# Designing a nanobody against phosphotriesterase

The target was a phosphotriesterase from Burkholderiaceae, possibly a single domain of it.

Target sequence: MGSIKLHGWDKKPRTPIRSLKVGDIFLMALSESSYAVGRILSKLDIGHGVEFFDLNLSEHEVAAGQIENAEMLAGPVIVDSYWVFDRKPDCDWRIVGHESGFSPSEGVNAYFSYGGAQYWKIDLFGNQVEISKREAEELPPYTPQRDAQIKKWLTPLLKKQ

Starting nanobody, numbered sequentially rather than by an antibody scheme: QVQLVESGGGLVQPGGSLRLSCVASGFTFDDVVDNWFRQAPGKEREFVAGVNAKDGDIYYADSVKGRFTVSRDDAKNTVYLQMNSLKPEDTGVYYCKRIYKDIGLSLWGQGTQVTVSS

Predicted starting complex, target first:
């Protein structure tokens, strides 16, 4: 069980990908008045694995207790972390804190698929096993997502009324 | 708000037919995979049939090939399972499962009972 320390929205307006850490807490601007909250789970060769909490904030302020009490809404997914945290040409995602002692290797069970002549499933830590094409059809592709793709599914998922 | 609802199950004699429907609600994506599974009492859920909406690939379990047909109606956000030549061993609760491939989210419906008995 980790402890969450928050530094807030303004301190790190951008973060180079080499500085991203497992357990980092981020906010993602959905609009001027709507922010999603997530956590970095792993580093991969194509980006970072992340998860999103069931929180939709009206401001870019979050308390550790909100995160600690929140359920996971979505993920794991792979994010183009260079695009969203460092380059940021059309989006605003920021690291706002870090959870010390966080270890995702336990309890996280997500797979992604890739292939052509043969098909593989790969977890958030790079472990892979050969699978059939039918099995690969049931898994998300091993490709990173950017802001627009994530907003397309995340925004309606957060609007459960 | 995001959910799958199955319908079309019932009691039928061996050799009969049923058509199951699974209606998806909530947000829509083109890159989904819709599968049918079934579960007989005391057994694990087993794959029956599936369709990849993006590329159109269709898959069947060996036990149902030639008898069952999976299809989609994109305008109604619905997937169907046409079951012909039903056998007692096809008895079980039939579930639809939708995988939203962009988000790694899998959703299950609540299931619909299919009973094939003489």
């Amino acid at each position: 069980m980790g402890s969450i320390k928050l530094h807030g929205w303004d301190k790190k307006p951008r973060t180079p990908i080499r500085s991203l850490k497992v357990g980092d807490i981020f906010l993602m601007a959905l609009s001027e008045s709507s922010y999603a909250v997530g956590r970095i789970l792993s580093k991969l060769d194509i980006g970072h694995g992340v998860e999103f909490f069931d929180l939709n904030l009206s401001e870019h302020e979050v308390a550790a207790g909100q995160i600690e009490n929140a359920e996971m809404l979505a993920g794991p997914v792979i994010v183009d972390s260079y695009w969203v945290f460092d380059r940021k040409p059309d989006c605003d995602w920021r690291i706002v804190g870090h959870e010390s002692g966080f270890s995702p290797s336990e309890g996280v069970n997500a797979y992604f698929s890739y292939g052509g002549a043969q098909y593989w499933k790969i977890d958030l830590f790079g472990n892979q096993v050969e699978i059939s094409k039918r099995e690969a059809e049931e898994l998300p592709p091993y490709t990173p997502q950017r802001d627009a793709q994530i907003k397309k599914w995340l925004t309606p998922l957060l609007k459960k009324q | 708000q995001v959910q799958l609802v199955e319908s079309g199950g019932g009691l039928v004699q061996p050799g009969g037919s049923l058509r199951l429907s699974c209606v998806a609600s909530g947000f829509t994506f083109d890159d989904v995979v819709d599968n049918w599974f079934r579960q007989a009492p005391g057994k694990e859920r087993e794959f029956v049939a599936g369709v990849n909406a993006k590329d159109g690939d269709i898959y069947y379990a060996d036990s149902v090939k030639g008898r069952f047909t999976v299809s989609r109606d994109d305008a109604k956000n619905t997937v169907y399972l046409q079951m012909n030549s039903l056998k007692p061993e096809d008895t079980g609760v039939y579930y639809c499962k939708r995988i939203y491939k962009d988000i790694g989210l899998s959703l299950w419906g609540q299931g619909t009972q299919v009973t094939v008995s003489s």

Every structure and binding outcome here came from computational prediction, not measurement.

1. Our first candidate carried F29S, in the nanobody's CDR1, and was predicted to be harmless, though no better. Serine gave up phenylalanine's contact with target W153, but the pose shifted and binder V2 met target P156 and L157, which may have compensated. The starting design remained our reference, the best so far.

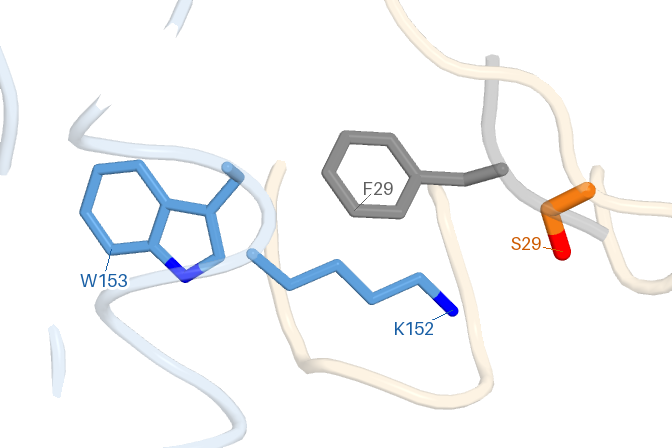
F29S is shown near target K152 and W153, with the old side chain gray, the new one orange and target residues blue. In every panel, a dashed line is a polar contact in that particular model; the text counts only contacts that most of the models share.

2. Next came F27V+K101H, in CDR1 and CDR3, and the modelled interface deteriorated. Binder F27 had rested against target P156 and L157, while binder K101 had formed a salt bridge with target E137 and a hydrogen bond to the L139 backbone. No reliable pose emerged, and either mutation could have been responsible. Neither was kept.

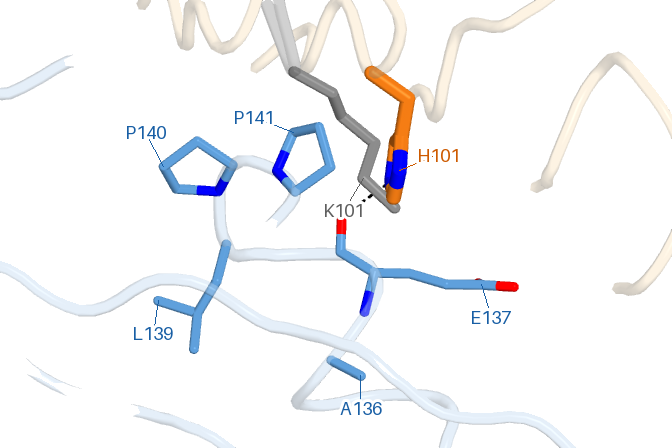
K101H is shown with target A136, E137, L139, P140 and P141.

3. G104A, in CDR3, was far superior by the score. Glycine had only grazed target P140, whereas alanine settled against P141. The pose shifted too, with binder F27 replacing F29 on target W153 and binder V2 reaching target P156 and L157. The added methyl probably suited the nonpolar proline ring and may have stiffened the loop. This became the reference.

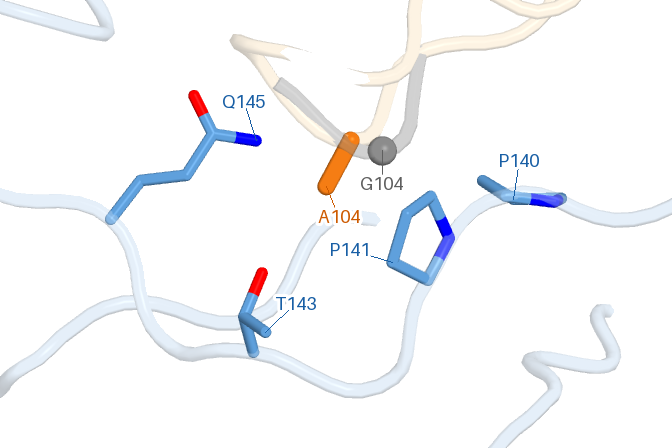
G104A is shown with target P140, P141, T143 and Q145, the old binder overlaid on the new pose.

4. With F29V+S106E, in CDR1 and CDR3, the modelled interface improved. Binder F29, by then against target K152, gave way to a valine with no lasting contact. Glutamate lay against target P140, which serine had hardly reached, and binder I103 and A104 gained packing on target Q149 and Q145, respectively. A snugger CDR3 was a plausible cause, but neither mutation could be credited alone. Both entered the reference.

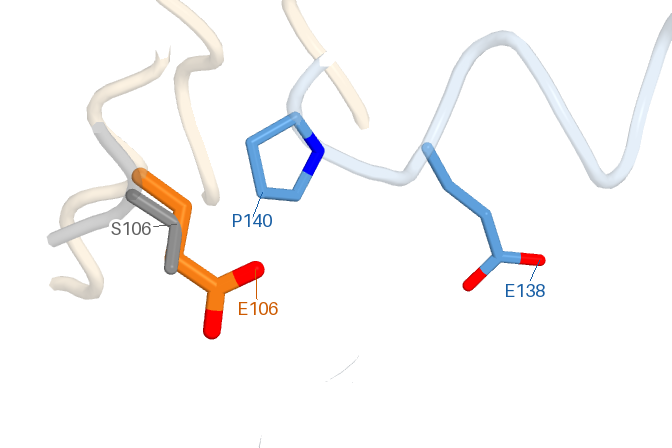
S106E appears beside target E138 and P140.

5. I103A+A104N, at neighbouring CDR3 positions, was predicted to be very damaging. Binder I103 had packed against target Q149 and W153, and binder A104 against target P141 and Q145. Shrinking one side chain while making the other larger and polar may have spoiled that fit. The candidate could not be placed reliably and was dropped.

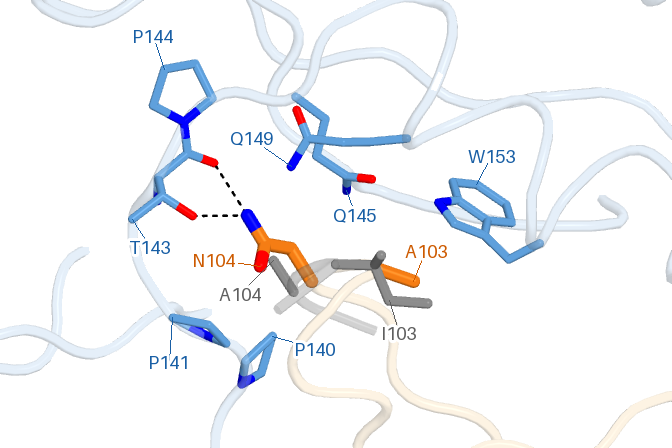
I103A+A104N appears among target P140, P141, T143, P144, Q145, Q149 and W153.

6. What about I103N alone? It was expected to hurt badly, and we left it behind. Asparagine is close to isoleucine in size but polar, so the result suggested that target W153 needed a hydrophobic partner here, although there was no trustworthy pose to inspect.

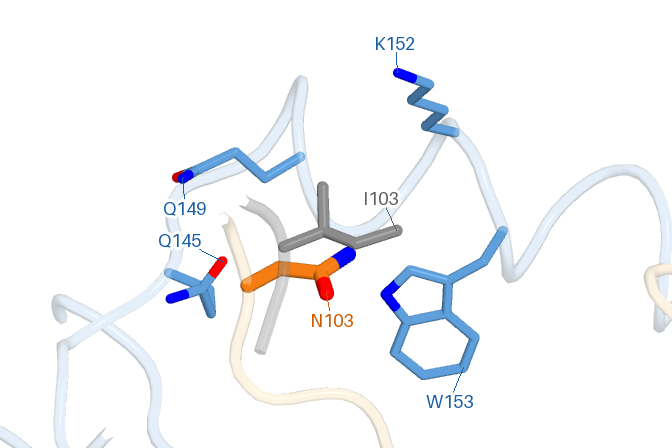
I103N is overlaid on the earlier design's pose, with target Q145, Q149, K152 and W153.

7. Over in CDR2, Y59E was far inferior by the score. Tyrosine had lain against target R134 and E137. Glutamate removed the broad ring and presumably brought a negative charge close to that acidic E137. The pose became uncertain, and the reference stood.

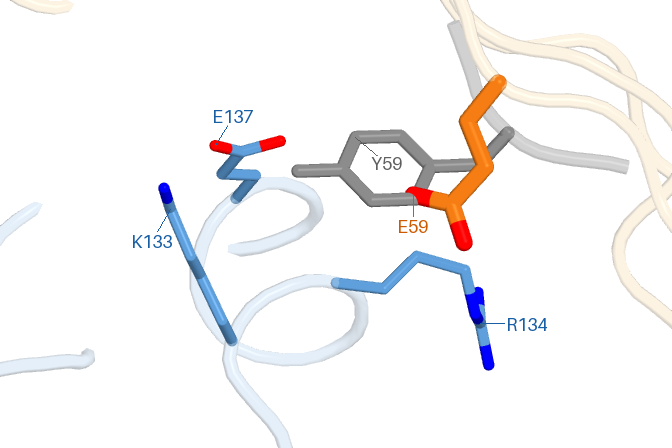
Y59E is drawn with target K133, R134 and E137.

8. V33Y+K101M, in CDR1 and CDR3, was predicted to be severely harmful and was discarded. Both original residues had engaged target E137, valine by packing and lysine through a salt bridge. Crowding by tyrosine or loss of the positive charge might have explained it, but with paired mutations and no dependable pose, we could not tell.

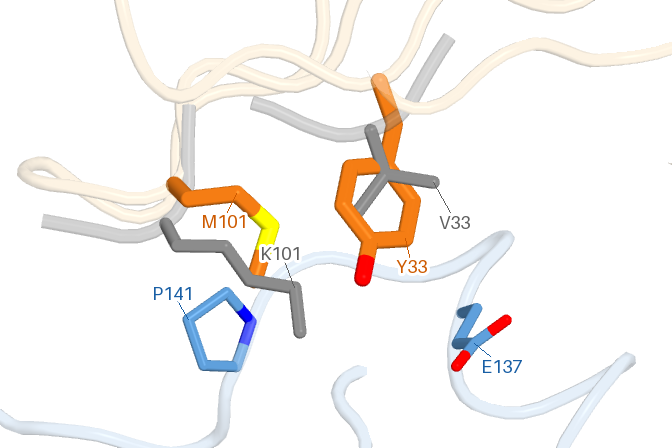
V33Y+K101M is drawn with target E137 and P141.

9. With K97S, at the base of CDR3, the modelled interface deteriorated sharply. Lysine had donated a hydrogen bond to the backbone of target E138. Serine probably lacked the reach, and it offered no positive charge to that acidic neighbourhood. No convincing pose was found, so lysine stayed.

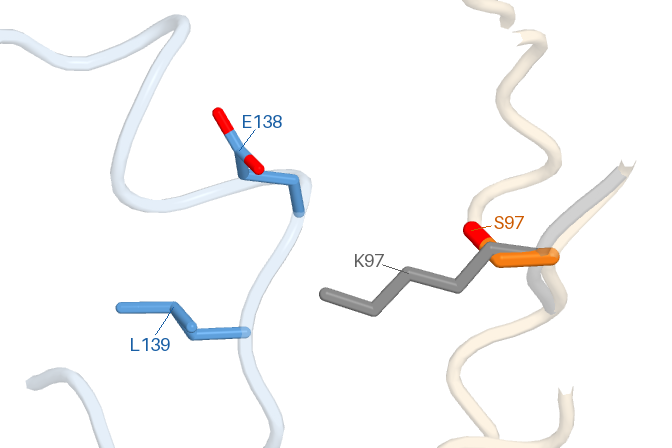
K97S is overlaid on the earlier design's pose, with target E138 and L139.

10. D30S, in CDR1, was expected to hurt and was not adopted. Neither aspartate nor serine touched the target consistently, so the contacts did not explain this one.

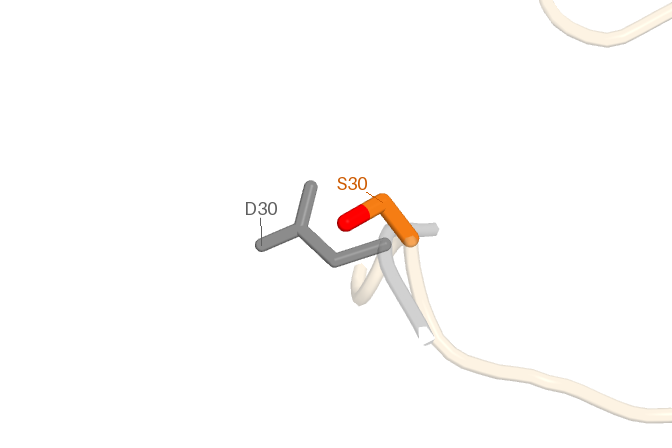
D30S is shown with no target residue close enough to draw.

11. N35S+K97N, in CDR1 and CDR3, was predicted to be highly damaging. Both positions had contacted target E138, and shortening them left the pose unresolved. The share due to N35S was unknown, but the outcome again fitted a need for lysine's length and charge at binder position 97. We kept the reference.

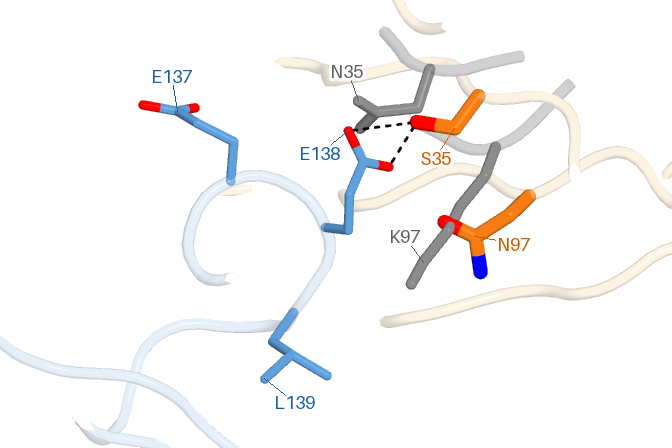
N35S+K97N appears with target E137, E138 and L139.

12. I103L, in CDR3, was predicted to be advantageous. Leucine preserved the packing against target Q149 and W153 and also reached K152. Unlike the asparagine we saw earlier, it was still hydrophobic, and branching farther from the backbone apparently fitted this surface better. It joined the reference.

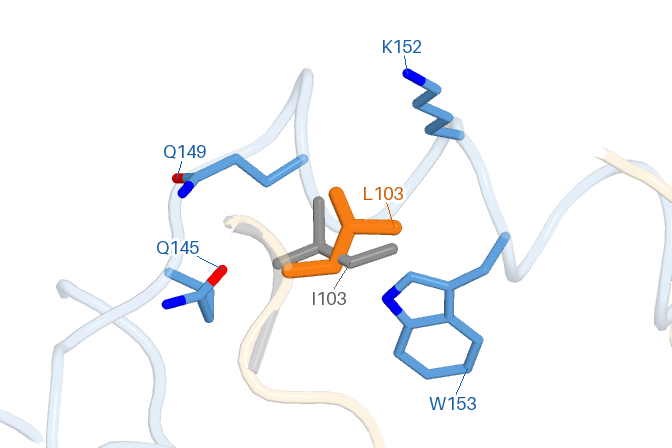
I103L is shown with target Q145, Q149, K152 and W153.

13. Next door, D102E was predicted to be tolerated, with no real gain. Both residues hydrogen-bonded to target Q149 through the binder's backbone, which was probably why a longer side chain mattered little. The reference retained aspartate.

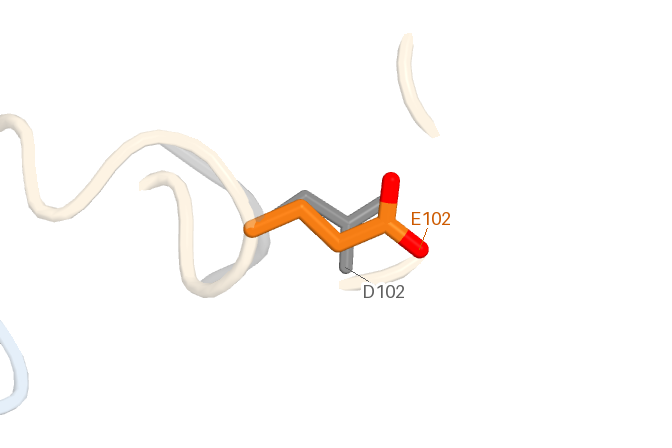
D102E appears with no target residue near enough to include.

14. F27A, in CDR1, was inferior by the score. The phenyl ring had leaned on target W153, and alanine held no stable contact. Binder V2 moved from target P156 to W153, but seemed a poor substitute for an aromatic partner. Phenylalanine stayed.

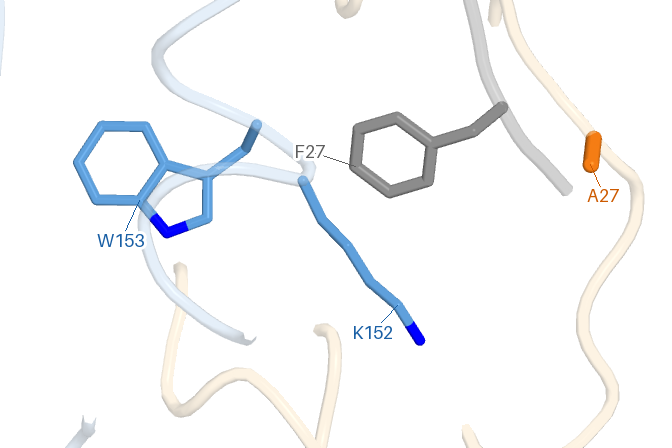
F27A is drawn beside target K152 and W153.

15. D102S+L105F, both in CDR3, was expected to hurt greatly. Serine merely brushed target Q145 and Q149, without the earlier backbone hydrogen bond, and phenylalanine lost leucine's contact with target W153. The pose shifted, and binder N35 came away from target E138. The larger ring may not have fitted, though neither mutation was tested alone. Both were set aside.

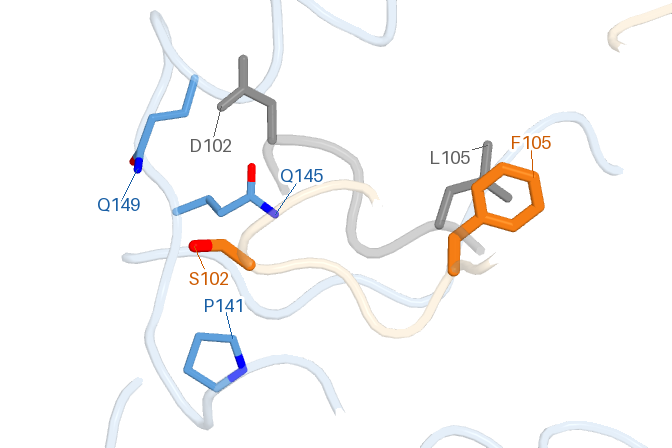
D102S+L105F is shown with target P141, Q145 and Q149, the old binder overlaid on the new pose.

16. With V33N+D55S, in CDR1 and CDR2, the modelled interface improved. Asparagine kept valine's packing on target E137 and added a hydrogen bond to its backbone, while serine removed a negative charge near the same glutamate. Either could have helped. Meanwhile, binder K97 gained a salt bridge with target E138, and binder K101 lost its contacts with target E137 and P141, suggesting that these were dispensable here. The pair entered the reference.

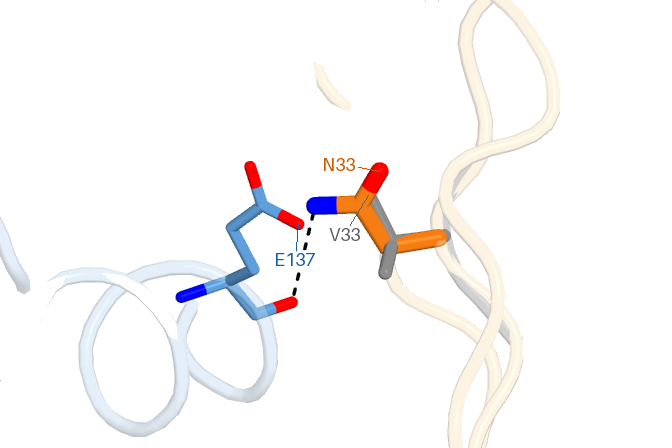
V33N is drawn with target E137.

That made F29V+V33N+D55S+I103L+G104A+S106E the best design overall, far superior to the start by the score and with a confidently predicted interface.

Final sequence: QVQLVESGGGLVQPGGSLRLSCVASGFTVDDVNDNWFRQAPGKEREFVAGVNAKSGDIYYADSVKGRFTVSRDDAKNTVYLQMNSLKPEDTGVYYCKRIYKDLALELWGQGTQVTVSS

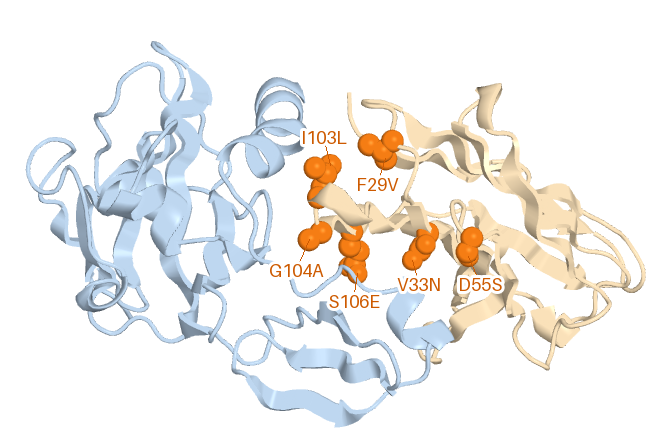
The whole final complex is shown with the target pale blue, the binder pale orange and side chains that differ from the start as orange spheres.

So what did this target want? Around target W153, the predictions favored hydrophobic binder side chains: an aromatic ring at 27 and leucines at 103 and 105. Against target P141 and P140, they favored alanine over glycine at binder position 104 and, less certainly, glutamate at 106.

Around the target's acidic E137 and E138, they favored a binder with a long, positive K97, an aromatic Y59, and hydrogen bonds from N33 and N52. The evidence for N33 came together with an uncharged residue at 55, and N52 was never varied.

The clearest things to avoid in the binder, by these predictions, were a polar residue at 103, an acid at 59, a short neutral side chain at 97 and loss of the ring at 27.